Mutating a minibinder against very short patch repair endonuclease

The target is the very short patch repair endonuclease from a Chloroflexota bacterium.

Target sequence: MSSVKSRDTTPELSVRSAIHRMGFRYSLHDRGLAGTPDIVLNRLRKVIFVNGCFWHQHTDCAAADRPKSNREFWDNKLDENIHRDQRNLEILLSDGWDALTVWECEIGNKDKLATKLLGFIDARQELD

Starting minibinder sequence: SKKRLKKEKRQLFRLLRYIIFEFMPGDADEQNKKVKEVKKEIRKAKSKKELKNVFQKVISEILAKFNKKERKRFKNFLALTRNIIKKLLQ

Here is the predicted structure of the unmutated complex.
């Protein structure tokens, strides 16, 4: 299904619900940060992007298969998204932010989603 | 200085954790296991050279698991983040 809606998508709501159940406070769509991350954990200096697999070209994912017609248009459009995502990440990491991408195809397995989120957020997983 | 090394360790850990979750094949359990291994290696490192070795080892392990298309995308990512890596490990 097309991801024309840029905010409050079903995958975004699933991730927000999981973070809320874990007891973490967050803000949404901070325009002051590169890429306007979907979820911002300000106290932890962490951001989470919730990406559609097609539009952001999730590697090794059937949902990211490109249309066979109009290949030049789609390649240019999708490659531009990939490059922009990578540039935004570089800015965030340079500025001391921690980042995670959650893909829409990961939403359906709640246990694996929770495992990934805790591995990123849980203080016991930090270097210090 | 020890304070500089500690800052470099934290920055490298954040970068490698992102790379593992984004690019390493496998599910979240496998990815978390690798992050814990990298965390231990970074903690043990006593110099910037040792941190560079950890980075190169992780990158090599991930590249070894990729097909040709995946390698290209990963190498493009590394090129875009080269300045972070250079500042971090010089």
């Amino acid at each position: 299904m097309s991801s024309v809606k840029s905010r409050d998508t079903t995958p975004e709501l699933s991730v927000r619900s999981a973070i809320h159940r874990m007891g973490f406070r967050y803000s949404l769509h901070d325009r002051g940060l590169a890429g306007t991350p979907d979820i911002v954990l300000n106290r932890l200096r962490k951001v989470i992007f919730v990406n559609g697999c097609f539009w952001h070209q999730h590697t090794d994912c059937a949902a990211a298969d490109r249309p066979k017609s109009n290949r030049e248009f789609w390649d240019n459009k999708l490659d531009e998204n990939i490059h922009r995502d990578q540039r935004n990440l570089e800015i965030l990491l340079s500025d001391g932010w921690d980042a995670l991408t959650v893909w829409e195809c990961e939403i359906g397995n709640k246990d694996k989603l929770a495992t990934k989120l805790l591995g990123f957020i849980d203080a016991r997983q930090e270097l210090d | 200085s020890k304070k500089r090394l500690k800052k470099e360790k934290r920055q490298l850990f954040r970068l490698l954790r992102y790379i593992i979750f984004e690019f390493m094949p496998g599910d979240a359990d496998e990815q978390n296991k690798k992050v814990k291994e990298v965390k231990k290696e970074i903690r043990k490192a006593k110099s910037k050279k040792e941190l560079k070795n950890v980075f190169q080892k992780v990158i090599s392990e991930i590249l070894a698991k990729f097909n040709k298309k995946e390698r290209k995308r990963f190498k493009n990512f590394l090129a875009l983040t080269r300045n972070i890596i250079k500042k971090l490990l010089q």

All structures and effects on binding described here are computed predictions, not laboratory measurements.

After F13H+R43L, the predicted affinity is lower than that of the parent, meaning the best design so far, here the starting sequence. In the binder's first helix, Phe13 lies against target Glu126 and Leu127, whereas histidine reaches only Leu127. In the second helix, Leu43 still touches Leu127 but cannot hydrogen bond to its backbone as arginine does. Binder Arg17, Lys39 and Ile42 also lose contacts nearby, suggesting a looser hold on the target's C-terminal tail.

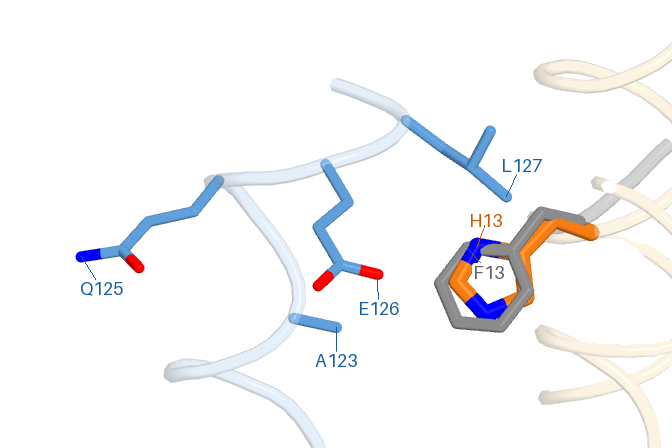
F13H beside target Glu126 and Leu127, with the old side chain in gray, the new one in orange and target residues in blue. Dashes in these pictures mark polar contacts in a single prediction; only those that persist from model to model count as bonds in the text.

With E22L+D27N, modelled binding deteriorates relative to the parent. Leu22, in the binder's first helix, keeps the contact with target Trp103 and adds Thr101. In the following loop, replacing Asp27 with neutral asparagine removes a salt bridge to target Lys112. Each mutation takes away a negative charge, and either could be responsible.

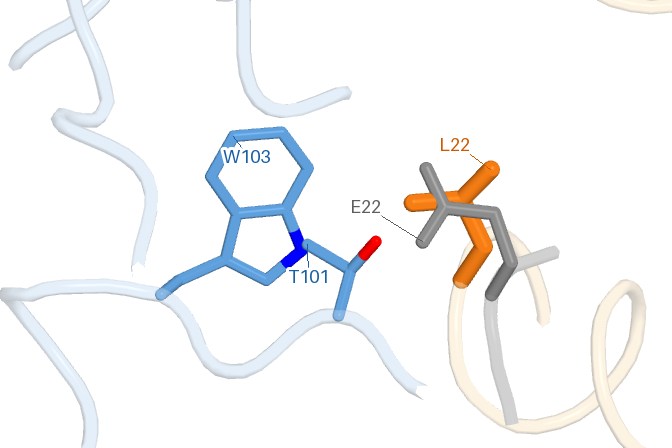
E22L with target Thr101 and Trp103.

The predicted interface for K9P+R73E is far worse than the parent's, and the variant cannot be placed reliably on the target. In the parent, Arg73 of the fourth helix hydrogen bonds to target Thr59 and the backbone of His56 and Gln57, and rests against Gln57 and Ile82. Glutamate cannot donate such bonds. Binder Lys9 hardly meets the target, but proline there could disrupt the first helix, so both mutations are suspects.

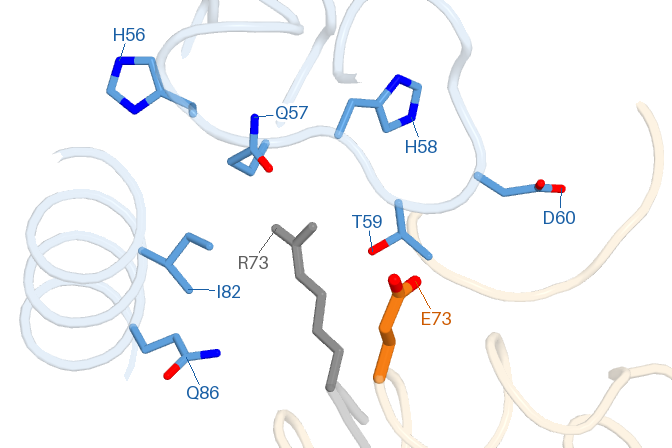
R73E with target His56, Gln57, Thr59 and Ile82.

After K36Q+R73V, the computed affinity is much lower. Gln36, in the binder's second helix, gains a hydrogen bond to target Gln125. Binder Val73, however, only grazes target Thr59 and Gln86, and the arginine's bonds around target Gln57 are gone. A short, nonpolar side chain probably cannot bridge this gap.

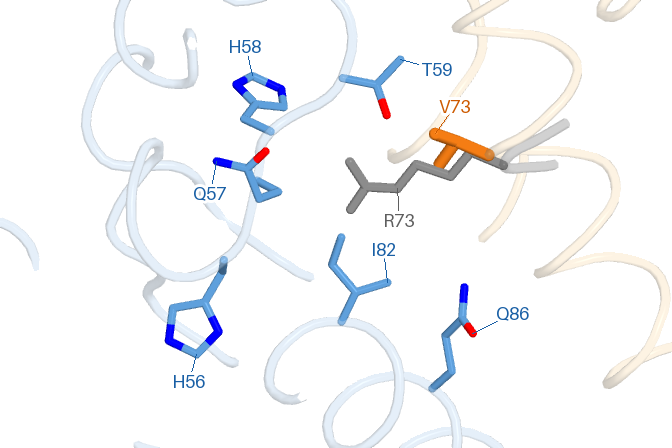
R73V with target Gln57, Thr59, Ile82 and Gln86.

With K39R+L80M, predicted binding improves, and this variant becomes the parent. In the binder's second helix, Arg39 keeps lysine's contacts with the target's Arg124 backbone and Leu127, and adds packing and hydrogen bonds with Gln125, through both backbone and side chain. In the fourth helix, Met80 reaches target His83 as well as Gln86. Binder Arg43 also gains a bond to the backbone of target Glu126. Arginine's extra donors and methionine's reach may both help.

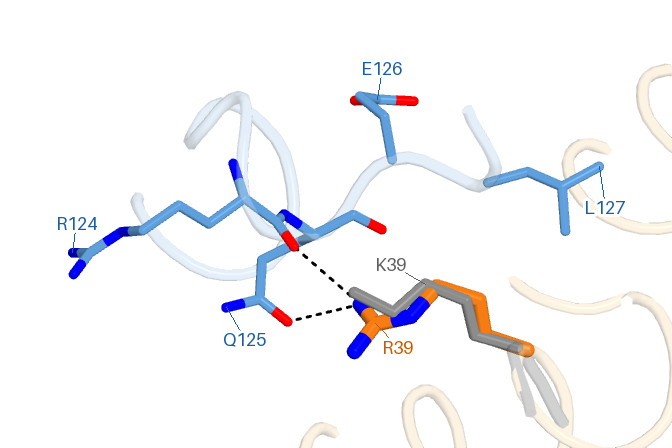
K39R with target Arg124, Gln125, Glu126 and Leu127.

For A28H+T81Y, the modelled interface is far poorer than the new parent's. His28, at the start of the binder's second helix, keeps alanine's contacts with target Thr115 and Lys116, touches Lys112 and hydrogen bonds to Glu106. Tyr81, in the fourth helix, lies against target Leu89 and Glu90, where threonine makes little contact. Meanwhile binder Phe21 loses target Lys116, and binder Asp27 loses Lys112. The added bulk may disturb the fit despite the new contacts.

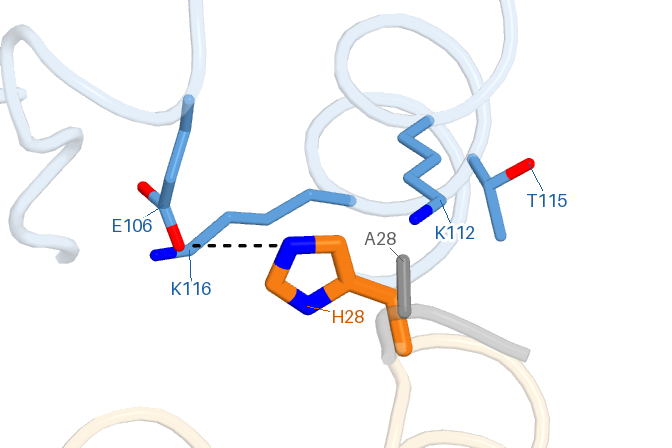
A28H with target Glu106, Lys112, Thr115 and Lys116.

After R14E+Y18V, the expected affinity is much lower. In the parent's first helix, Arg14 rests on target Gly96 and Asp98, while Tyr18 covers Leu89 and Ala99 and hydrogen bonds to Thr101. The variant docks differently, with Glu14 at target Pro67, Lys68 and Ser69, and Val18 at Phe54 and Pro67. Placing an acid near Asp98 while removing an aromatic ring plausibly makes the original site less attractive.

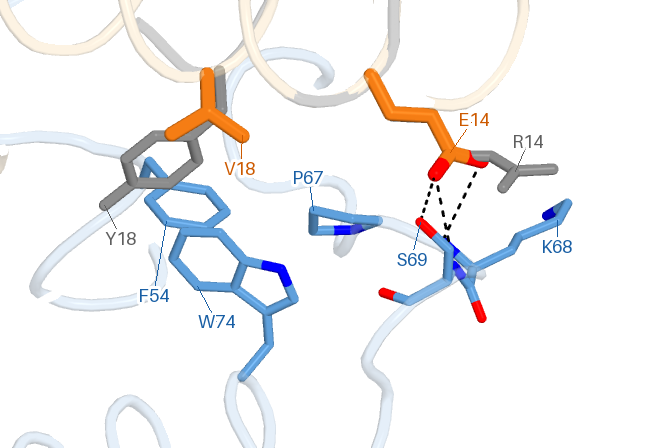
R14E+Y18V near target Phe54, Pro67, Lys68 and Ser69, with the parent laid onto the variant's pose.

With R14K+R73L, computed binding deteriorates sharply. Binder Lys14 still touches target Asp98, though no longer Gly96. Binder Leu73 gives up the bond to the target's Gln57 backbone and the contact with Ile82, and merely brushes Gln86. New packing elsewhere does not compensate. The recurring pattern points to the loss of Arg73, although that mutation again has a partner.

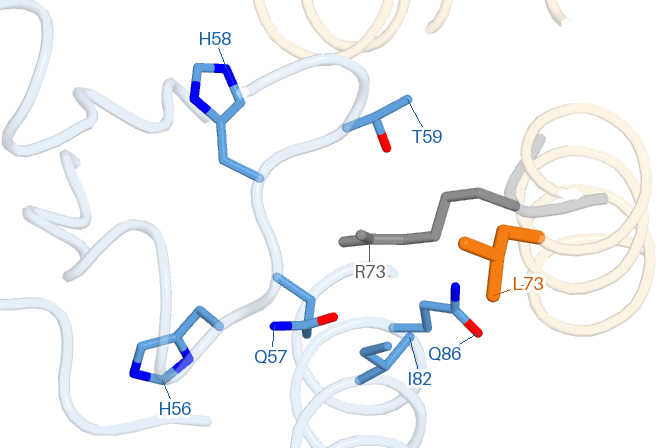
R73L with target Gln57, Ile82 and Gln86.

The predicted interface for F13K+N32D is far worse than the parent's. Binder Phe13 had covered target Glu126 and Leu127, and Asn32, in the second helix, had bonded to the backbone of target Thr115. Neither replacement keeps a lasting contact, and the binder shifts to another pose. Losing the nonpolar ring, the amide donor or both may be the cause.

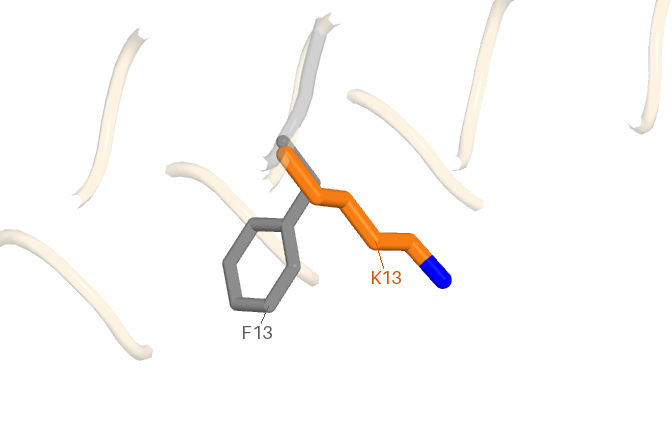
F13K, with the parent laid onto the variant's pose and no target residue near enough to draw.

After E70P+M80V, the predicted affinity is about the same, so the parent stays. In the binder's fourth helix, Pro70 touches target Thr59 and Asp60 and removes the like-charge pairing between Glu70 and Asp60. Binder Val80 keeps target Gln86 but loses His83. Relief of repulsion may offset the lost packing, or both effects may be small.

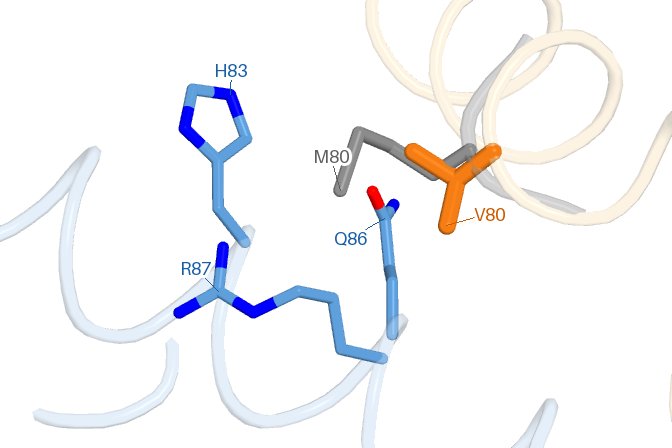
M80V with target His83, Gln86 and Arg87.

With R73H+T81K, modelled binding falls steeply, and no dependable pose emerges. Histidine is probably too short to reproduce the contacts of binder Arg73 with target Gln57 and Ile82. Binder Thr81 only skims target Gln86 and Glu90, but both variants with a larger residue there fare badly, so lysine may share the blame.

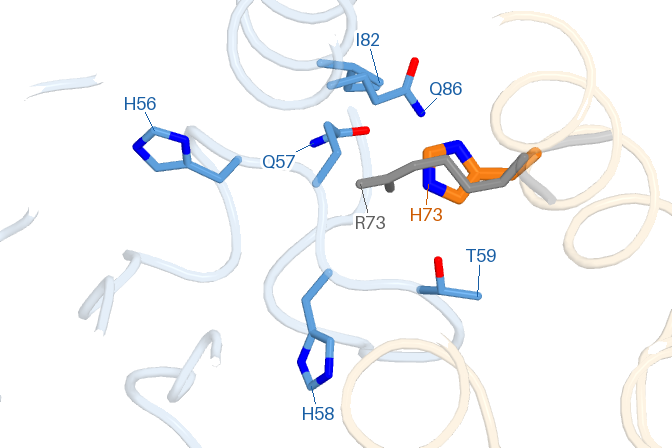
R73H with target His56, Gln57, Thr59 and Ile82.

For Y18E+F21W, the computed interface is far worse than the parent's, again without a reliable placement. In the parent's first helix, Phe21 nestles among target Leu100, Lys116, Gly119 and Phe120, and Tyr18 lies on Leu89 and Ala99. Tryptophan may be too large for the former site, and glutamate would bring a charge to the nonpolar surface of the latter.

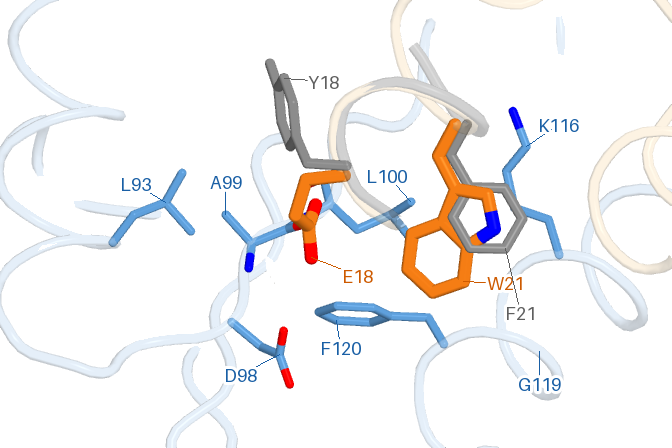
Y18E+F21W near target Ala99, Leu100, Lys116 and Phe120, with the variant laid onto the parent's pose.

After K9R+E70Q, the expected affinity is essentially unchanged, and the parent is kept. Binder Arg9, like lysine, scarcely reaches target Leu127. Binder Gln70 replaces the like-charge contact with target Asp60 by a hydrogen bond, while binder Phe21 loses target Gly119. Neutralizing position 70 looks sensible locally but again brings no clear net gain.

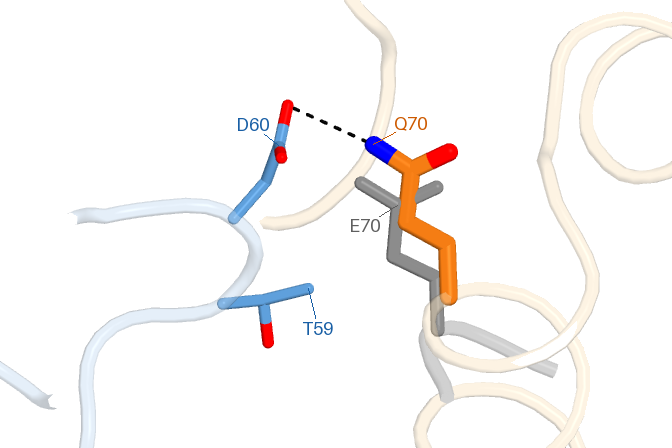
E70Q with target Thr59 and Asp60.

With A28P+R43K, predicted binding holds about level, and neither mutation is carried forward. Binder Pro28 keeps target Thr115 and Lys116 and adds Lys112; proline is often tolerated at the start of a helix. Binder Lys43 touches target Leu127 but lacks arginine's bonds to the tail's backbone. Binder Asp27 and Asp29 both lose their salt bridges to Lys112, suggesting that these are dispensable or that the new packing compensates.

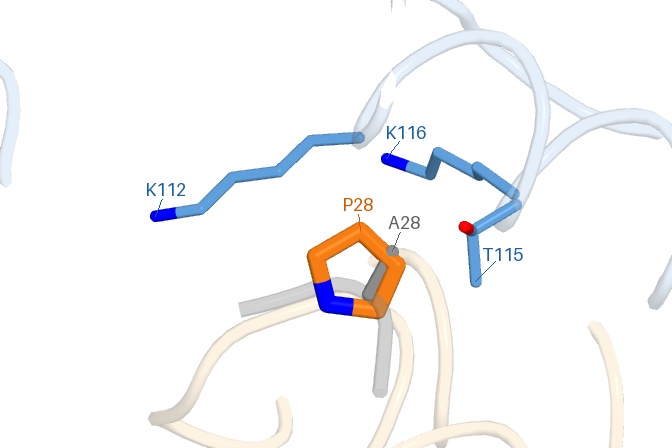
A28P with target Lys112, Thr115 and Lys116.

The modelled interface for R17K+Q31F is worse than the parent's. In the binder's first helix, Lys17 preserves arginine's salt bridges to target Asp98 and Glu126 and remains near the like-charged Lys46. In the second helix, Phe31 finds no stable partner, where glutamine grazes target Lys116. The salt bridges to target Lys112 disappear, but they also do in the previous variant at no net cost, so the contacts do not clearly explain this result.

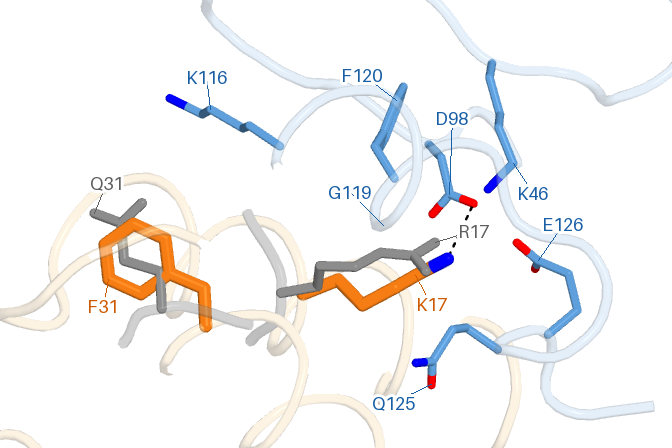
R17K+Q31F with target Lys46, Asp98, Lys116 and Glu126.

After Y18F+N83F, the computed affinity is lower. Binder Phe18 still covers target Leu89 and Ala99 but has no hydroxyl for Thr101, which bonds to binder Glu22 instead. In the fourth helix, Phe83 loses asparagine's hydrogen bond to target Glu90 and makes only glancing contact. The lost polar bonds or a poorly buried ring could account for the decline.

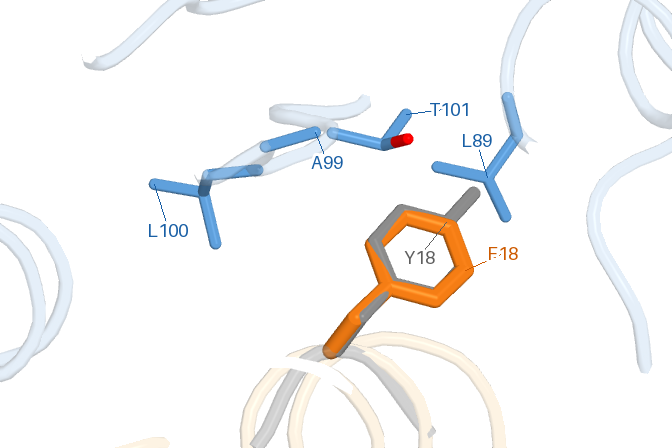
Y18F with target Leu89, Ala99, Leu100 and Thr101.

With R39E+R73Q, predicted binding deteriorates greatly. Binder Glu39 keeps only the contact with target Leu127, losing the bonds to Arg124 and Gln125. Binder Gln73 hydrogen bonds to target Thr59 but no longer holds Gln57 or Ile82. Removing both arginines probably loosens two separate parts of the interface at once.

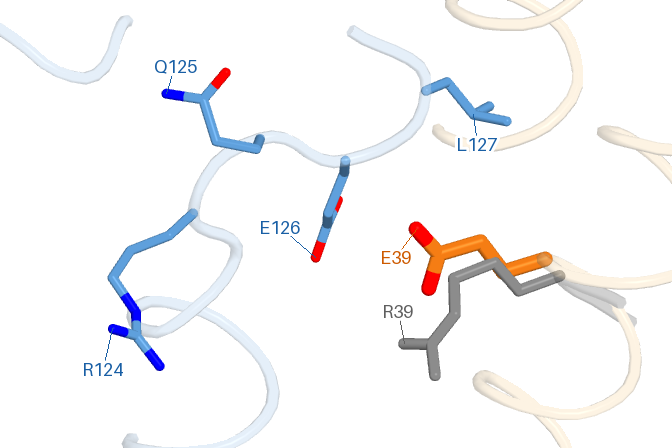
R39E with target Arg124, Gln125 and Leu127.

For R14A+E70R, the predicted interface is better than the parent's, and both mutations are kept. Binder Arg70 turns the like-charge pairing with target Asp60 into a salt bridge and rests on Thr59, to which binder Arg73 regains a hydrogen bond. Binder Ala14 gives up arginine's packing and only brushes target Leu93, Trp97 and Asp98. Binder Arg10 loses its salt bridge to target Asp128, Phe13 its contact with Glu126, and Tyr18 its bond to Thr101. The new charge pair is the most plausible gain, though a contribution from alanine cannot be excluded.

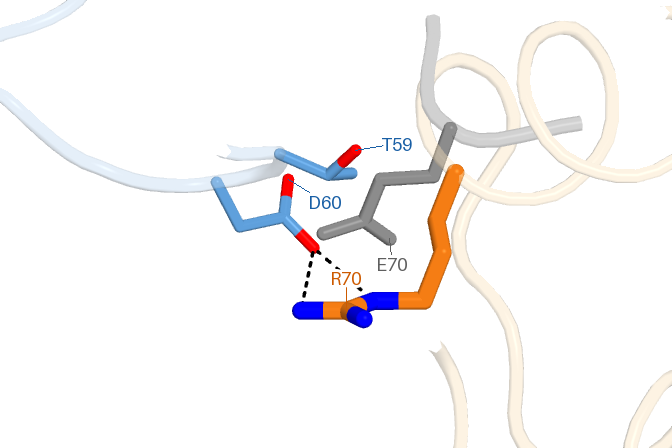
E70R with target Thr59 and Asp60.

The best design overall carries R14A+K39R+E70R+L80M. It is predicted to bind better than the starting design, and its interface is modelled with confidence.

Final sequence: SKKRLKKEKRQLFALLRYIIFEFMPGDADEQNKKVKEVRKEIRKAKSKKELKNVFQKVISEILAKFNKKRRKRFKNFLAMTRNIIKKLLQ

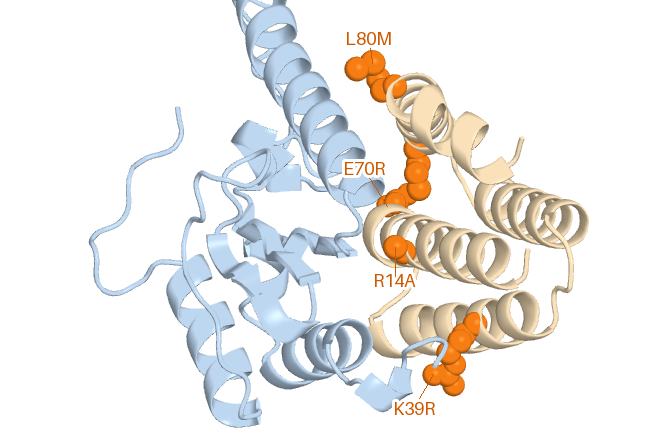
The whole final complex, with the target in pale blue, the binder in pale orange and side chains that differ from the start as orange spheres.

The predictions favor a binder that reaches the target's loops with long hydrogen bond donors, although paired mutations make each assignment an inference. The strongest case is binder Arg73, against target Gln57, Thr59 and Ile82: every variant replacing it, whether with glutamate, valine, leucine, histidine or glutamine, fares far worse. Nearby, a positive charge at binder position 70 suits target Asp60, while neutral residues bring no clear gain. At the target's tail, binder Arg39 and Arg43 bond to the backbone, and Arg17 pairs with target Glu126 as well as Asp98.

The predictions also favor aromatic residues on the binder's first helix, with Phe13 on target Leu127, Tyr18 on Leu89 and Ala99, and Phe21 against Leu100 and Phe120. On the fourth helix, Met80 spans target His83 and Gln86, alongside the untested binder residues Phe77 and Ile84. Binder position 14 can be small, position 28 appears best kept compact, and Asn32 supplies a bond to the backbone of target Thr115. The changes to avoid in the binder are those seen in poorer variants: losing Arg73, putting charges in place of the aromatic rings, introducing acids at 14, 32 or 39, and adding bulky side chains at 21, 28, 31, 81 or 83, even when they make new contacts.